Side-chain recognition between a nanobody and a bacterial DUF3791 protein

A surface that mixes nonpolar side chains with charged ones poses a double problem: a binder must cover the former without stripping the latter of water unless it supplies polar partners. The site studied here, on a bacterial DUF3791 domain-containing protein, set leucine, isoleucine and valine among lysines and glutamates.

The target sequence was: MDGEVLEKVYQERLEERIIAYLAQVRKCSLEEAMDLYYQSKLADKIHEGVEGIQYLDYKVLVQILEETELSAKHS

The starting nanobody (VHH), of 117 residues, was: EVQLVESGGGLVQPGGSLTLSCAASGFALSDLGMAWYRQAPGKKRELVAFIIMDGTTDYMDSVKGRFTISRDNAKNSVYLQMNSLRAEDTAVYYCAALLPDDLDFSWGQGTLVTVSS

Structure prediction before any mutation:
Amino acid sequence: MDGEVLEKVYQERLEERIIAYLAQVRKCSLEEAMDLYYQSKLADKIHEGVEGIQYLDYKVLVQILEETELSAKHS
Amino acid sequence: EVQLVESGGGLVQPGGSLTLSCAASGFALSDLGMAWYRQAPGKKRELVAFIIMDGTTDYMDSVKGRFTISRDNAKNSVYLQMNSLRAEDTAVYYCAALLPDDLDFSWGQGTLVTVSS
């Protein structure tokens, strides 16, 4: 089994869960959540697999995004 | 600059317990995601446990139910309680901080845990 194909499928499913949960938490549209996520540094780290960050639970990843890049303190 | 110092590694028998500590300076823990990673000989460094700024935790499947990450903001320290240790847990354990501005990791020097009879 090609590990790169399995990892890509895993990341695509993860991103779907992140976007859906982000929209729920922020009470915004899926389109808005998708824009916020794909513009984030976190999305880049997940895609690259930086230090296995993509293996954290999707709700933890959304909370990281909320507490860092999407915090009112930083925007 | 955040600085991380691990301690508590050592030799323990299978089924035993060990507590690792990580003292942080240069940042308040409330501003950091904190993690424990491990690296066994000949293997990639792997995430073991994570605790985010609000105290929510996550664990890799292989350690769920056996390991607990916690923090003490007053001591600016993070801990890893390791129970029911197995030979497969033998590794150098690293404390790591996820820096909020750039989402890069900062690392400690590591502490060796050996599980052997």

All structures were models, and every binding outcome was predicted from them rather than measured. Numbering runs sequentially along each chain, without an antibody scheme. Each candidate was made from the current lead, initially the starting design.

The first candidate combined M53N in CDR2 with F105K in CDR3. Binder M53 had rested against target E67, and F105 against target E51. Versus the current lead, the variant was predicted to bind far more weakly. It had no reliable modeled placement, so its contacts were unknown, but lost nonpolar packing may have outweighed any attraction between lysine and glutamate.

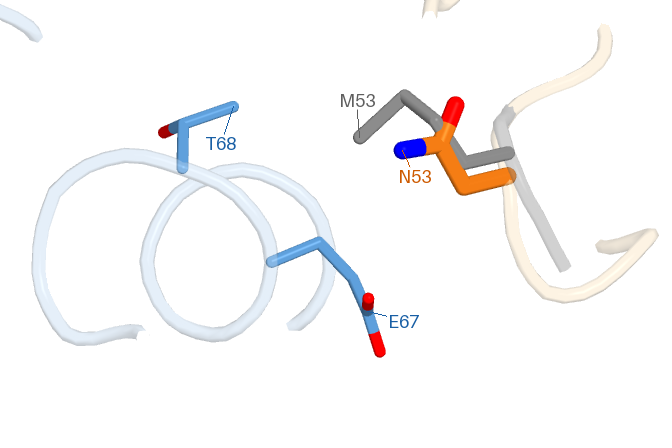
M53N is overlaid on the earlier pose, with the old side chain gray, the new one orange, and target E67 and T68 blue. Each close-up shows one of several predicted models, with close polar atoms joined by dashes; only those that persist from model to model count as bonds in the text.

Next came T57L and D101Y. Binder T57 had grazed target V60, while the D101 backbone hydrogen-bonded to target K41. Set against the current lead, this candidate showed far inferior computed binding. Its pose was uncertain. A backbone bond needs no particular side chain, but tyrosine might have reshaped the loop presenting it.

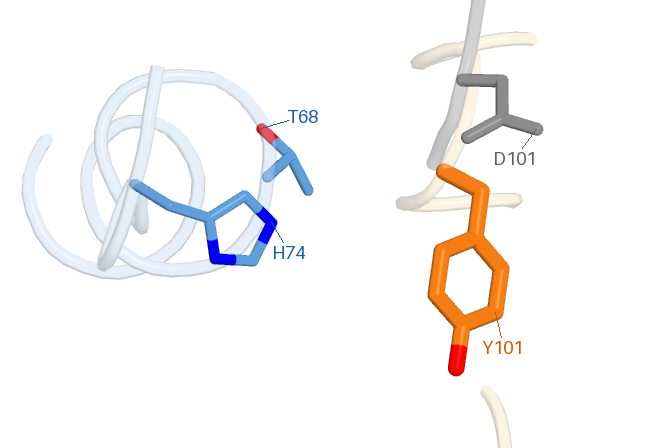
D101Y is shown with target T68 and H74.

T57L was also paired with D102T, at a CDR3 aspartate that had lightly touched target K41 and K45. This variant was a weaker predicted binder than the current lead. L57 made no steady contact and T102 only brushed target K45. Binder F50 and F105 gained packing on target V60 and I53, respectively, but framework Y37 and R45 lost their hydrogen bond and salt bridge to target E51, probably a poor exchange.

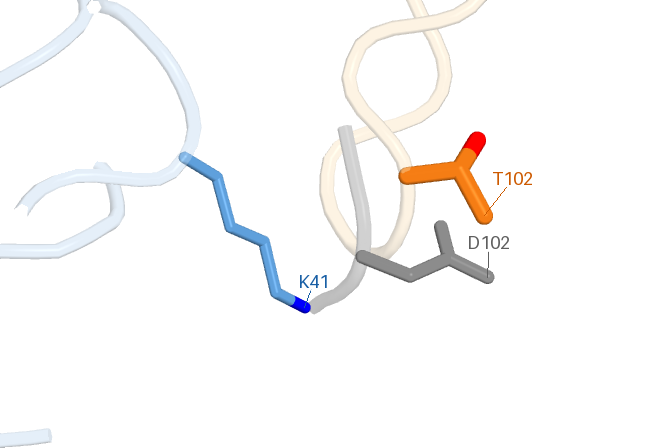
D102T is shown beside target K41.

L103R and D104Y altered adjacent CDR3 residues. L103 had nestled among target K41, L42, K45, T68 and E69, and D104 had formed a salt bridge with target K45. As a variant of the current lead, this was expected to be a much weaker binder. No dependable pose emerged. Placing arginine near two lysines while removing a countercharge was plausibly repulsive.

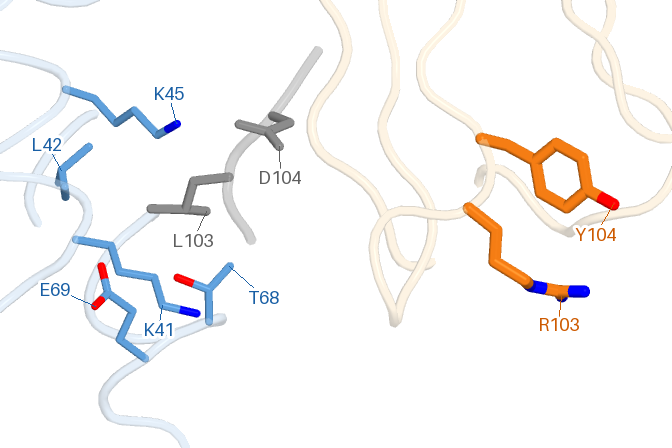
L103R and D104Y are overlaid on the earlier pose, among target K41, L42, K45, T68 and E69.

D31I and D102G replaced peripheral aspartates, the first, in CDR1, grazing target K73 and the second target K41 and K45. By the model's reckoning, the candidate bound more weakly than the current lead. Its contacts were unresolved, though lost attraction to lysines or a more flexible CDR3 could have contributed.

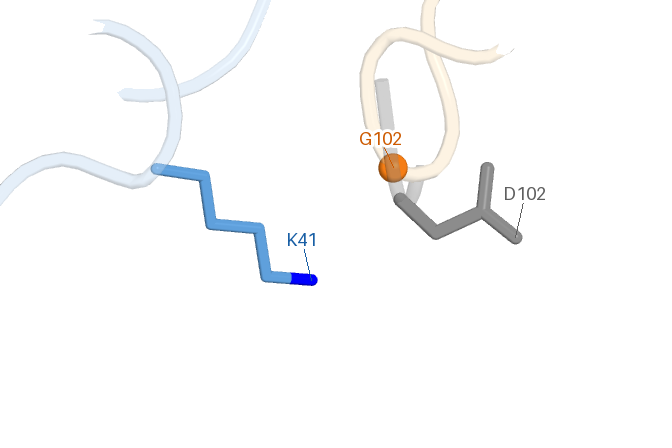
D102G appears with target K41.

Another candidate carried D58F and F105Y. Binder D58 had lain against target L56 and hydrogen-bonded to the backbone of target D57, while F105 met target E51. Compared with the current lead, modeled binding was far weaker. The geometry was unsettled, but phenylalanine cannot reproduce a carboxylate's hydrogen bonding, one possible cost.

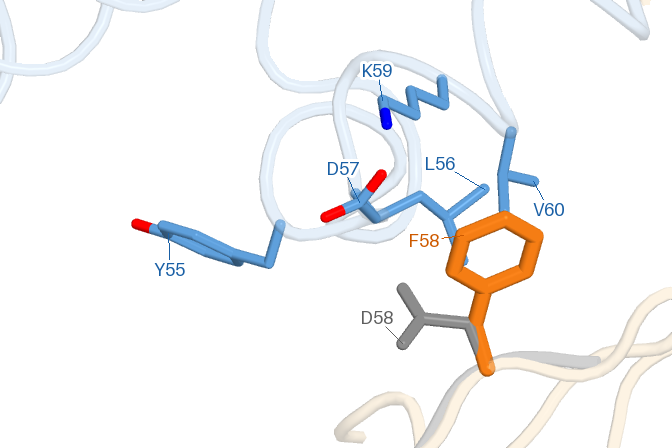
D58F is superimposed on the earlier pose near target Y55, L56, D57 and V60.

I52L and F105R changed the binder's contacts with target Q63 and I64 and with target E51, respectively. Predicted binding proved far inferior to that of the current lead. No trustworthy pose was obtained. As with lysine, a cation at binder position 105 may have been a poor substitute for the ring, although I52L could also have mattered.

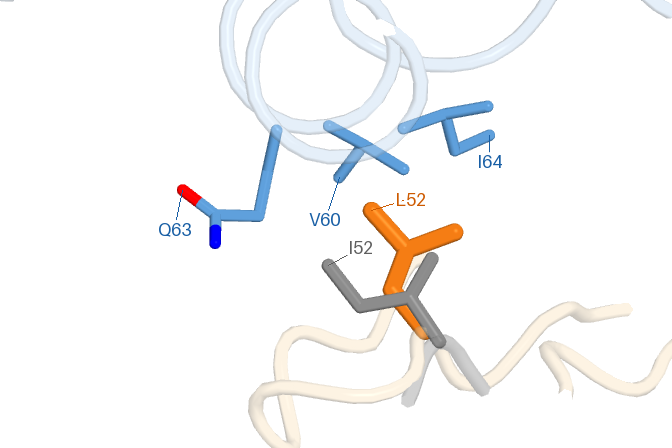
I52L is laid onto the earlier pose beside target V60, Q63 and I64.

L103W and F105Y enlarged the leucine beside target L42 and added a hydroxyl to the ring beside target E51. The variant was a weaker modeled binder than the current lead. Its placement was doubtful; tryptophan preserved nonpolar character but may have been too bulky.

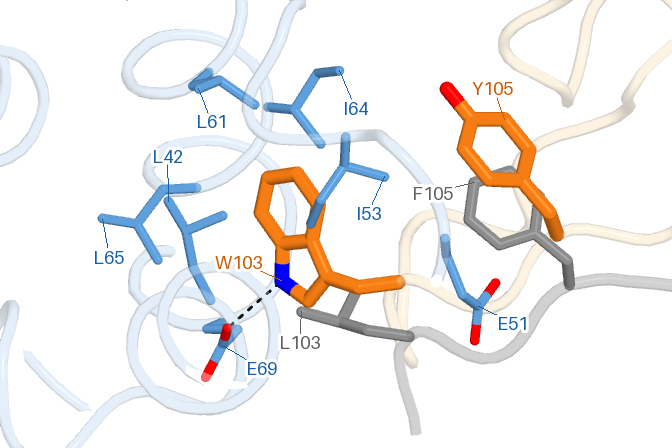
L103W and F105Y are shown with target L42, E51, I53, I64 and E69.

The same binder residues, with the same contacts, were then changed by L103D and F105L. This variant of the current lead was predicted to be a far weaker binder. It could not be placed reliably. Aspartate would presumably have been costly to dehydrate, especially near target E69.

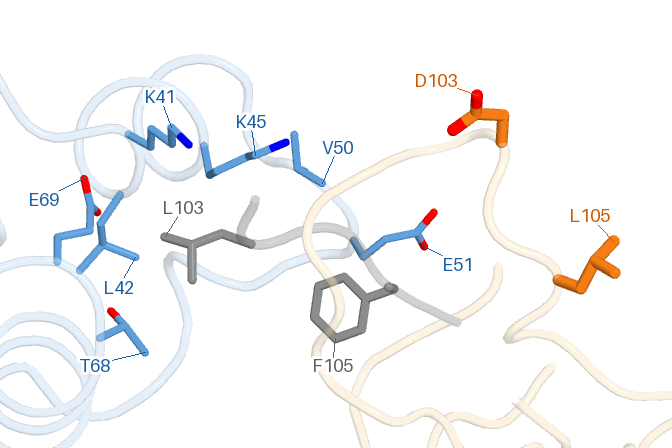
L103D and F105L are overlaid on the earlier pose near target L42, K45, E51 and E69.

F50N and D54E both lay in CDR2, where F50 had covered target L56 and I64, and D54 had leaned on target Q63. The model judged the candidate far weaker than the current lead. New contacts could not be assigned, but a small amide seemed unlikely to replace an aromatic ring over aliphatic side chains.

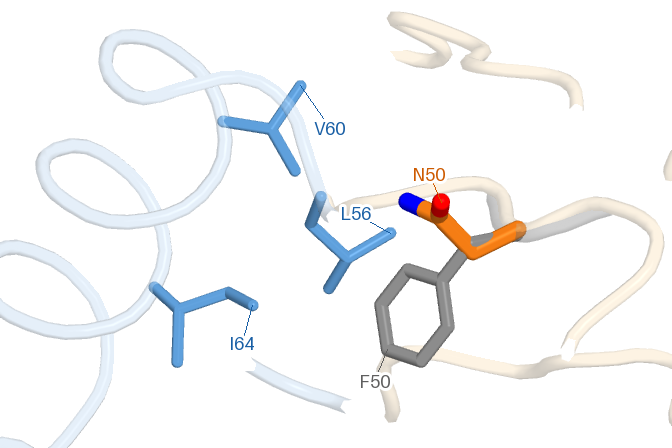
F50N is laid onto the earlier pose, facing target L56, V60 and I64.

L98D and L103W replaced the leucine touching target I64 and the one beside target L42. Against the current lead, computed binding was much weaker. No clear pose resulted. The decline exceeded that of the other L103W candidate, suggesting, without isolating it, a penalty for charge against target I64.

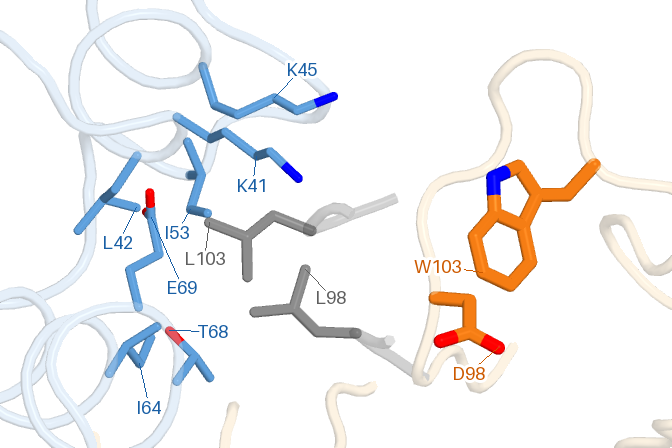
L103W and L98D are superimposed on the earlier pose with target L42, I53, I64 and T68.

T56I was combined with L103N. Binder T56 had only skimmed target V60, whereas L103 sat between target L42, T68 and their neighbors. Set beside the current lead, the candidate had far inferior predicted binding. Its pose was uncertain. Asparagine approaches leucine in size, so polarity was a plausible liability.

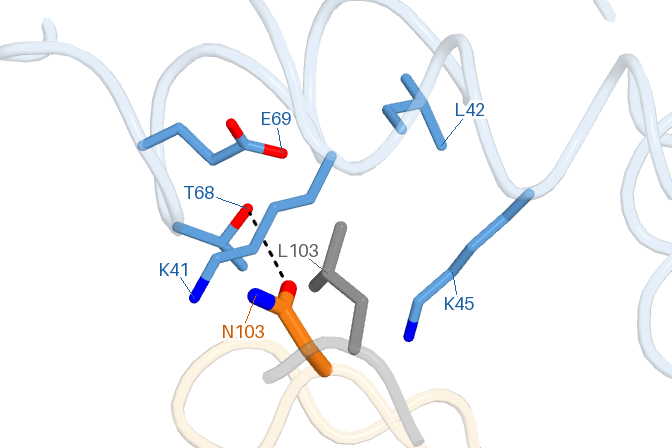
L103N is shown among target K41, L42, K45, T68 and E69.

L103N appeared again with D54V, which replaced the aspartate against target Q63. This variant was a much weaker computed binder than the current lead. Contacts were again unresolved, but similar losses with different companions cast suspicion on the shared L103N.

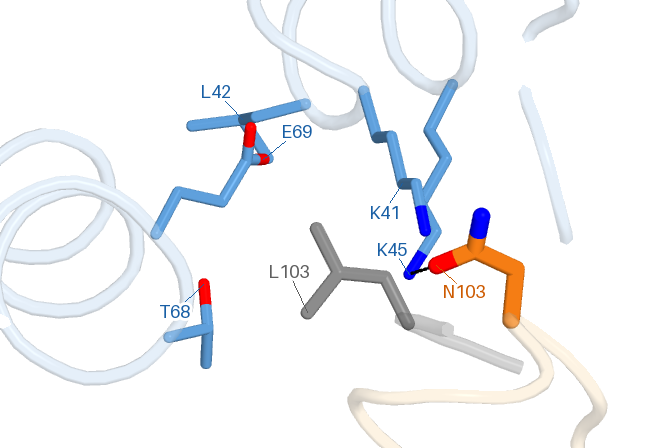
L103N in this candidate is drawn with target K41, L42, K45, T68 and E69.

F50T and I52N changed binder residues that together had covered target L56, Q63 and I64. As a variant of the current lead, the pair was expected to bind far more weakly. The model gave no firm placement; leaving the target's nonpolar patch poorly covered was a likely cause.

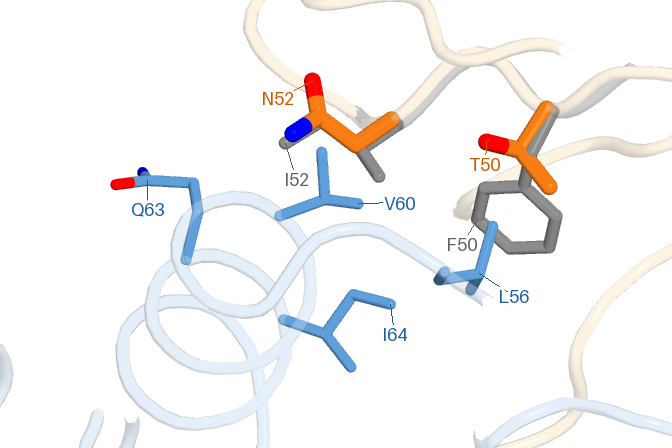
I52N and F50T are overlaid on the earlier pose by target L56, V60, Q63 and I64.

D54Y and D102T replaced the aspartate resting on target Q63 and the one brushing target K41 and K45. By the model's reckoning, this was a stronger binder than the current lead, and both changes were carried forward. Y54 packed against target E67, and both Y54 and binder M53 made backbone hydrogen bonds to it. T102 remained marginal, so the gain probably arose in CDR2, though neither change was tested alone.

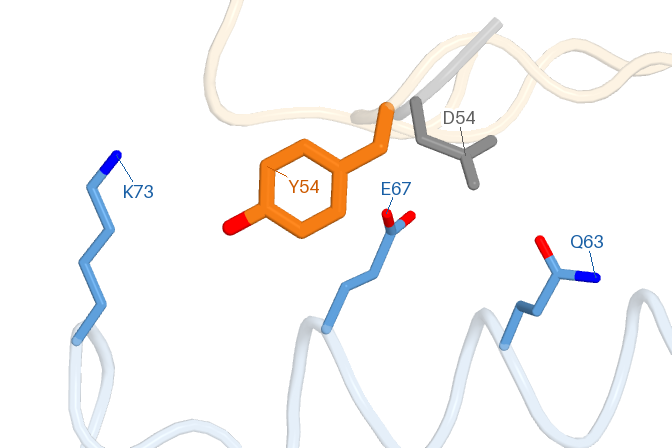
D54Y is shown with target Q63, E67 and K73.

On that background came I52T and D104E. Binder I52 had contacted target Q63, I64 and E67, and D104 had paired with target K45. Versus the current lead, the variant was predicted to bind more tightly, and it took over as lead. T52 hydrogen-bonded to and rested on target Q63, while E104 lost the salt bridge and barely reached target K45. The hydroxyl's match with the glutamine amide may have outweighed that loss.

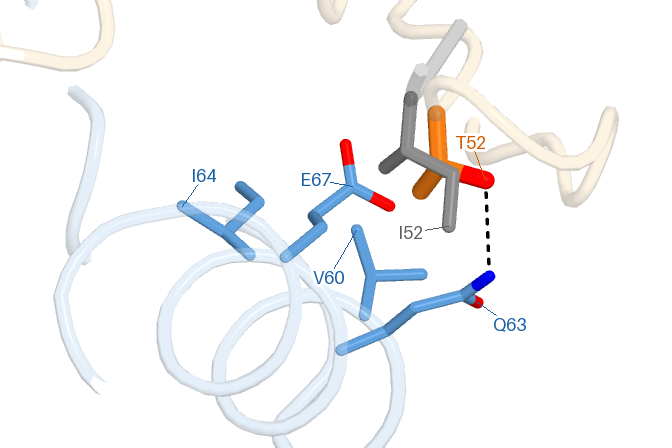
I52T is shown beside target V60, Q63, I64 and E67.

Y54R was then combined with the reversion E104D. In the current lead, Y54 now only grazed target Q63 and E67, as E104 did target K45. Set against that lead, the candidate showed superior predicted binding, and both changes were kept. R54 formed salt bridges with target E66 and E67, packed against target Q63 and E67, and bonded to the latter through its backbone. D104 regained its salt bridge to target K45. Better charge pairing in both loops was the likely reason.

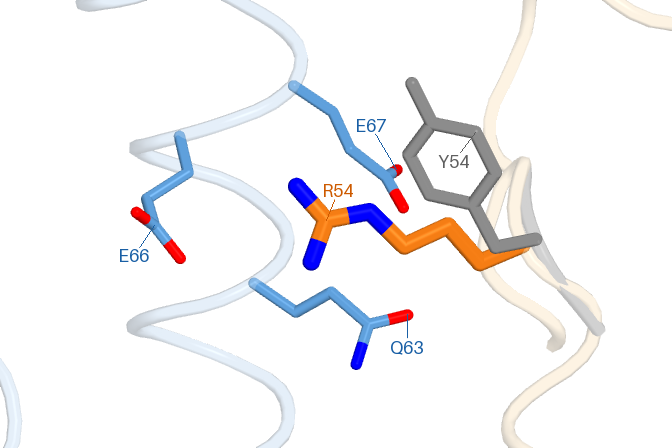
Y54R is shown with target Q63, E66 and E67.

This candidate was the best overall, differing from the start by I52T, D54R and D102T, with far stronger predicted binding and a confidently modeled interface.

Its sequence was: EVQLVESGGGLVQPGGSLTLSCAASGFALSDLGMAWYRQAPGKKRELVAFITMRGTTDYMDSVKGRFTISRDNAKNSVYLQMNSLRAEDTAVYYCAALLPDTLDFSWGQGTLVTVSS

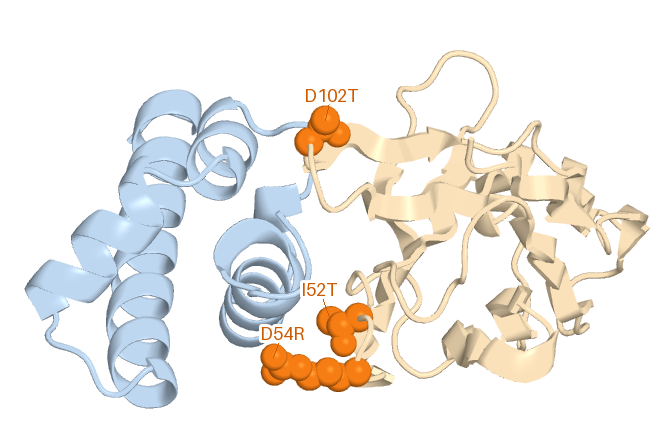
The whole final complex shows the target in pale blue, the binder in pale orange, and side chains differing from the start as orange spheres.

The predictions favored a nonpolar core bordered by matched polar groups. The binder's core comprised aromatic F50 over target L56 and I64, L98 against target I64, and L103 beside target L42. Around it, the preferred binder had a small hydrogen-bonding residue at 52 for target Q63, arginine at 54 for target E66 and E67, and aspartate at 104 for target K45. It also kept M53 on target E67, D58 at the backbone of target D57, and Y37, R45, F105 and W107 around target E51.

Because changes came in pairs, individual preferences remained inferences. With that caution, the predictions argued against polar replacements at binder positions 50, 98 and 103, extra bulk at 103, replacing F105, D58 or D101, and disturbing the framework's hold on target E51.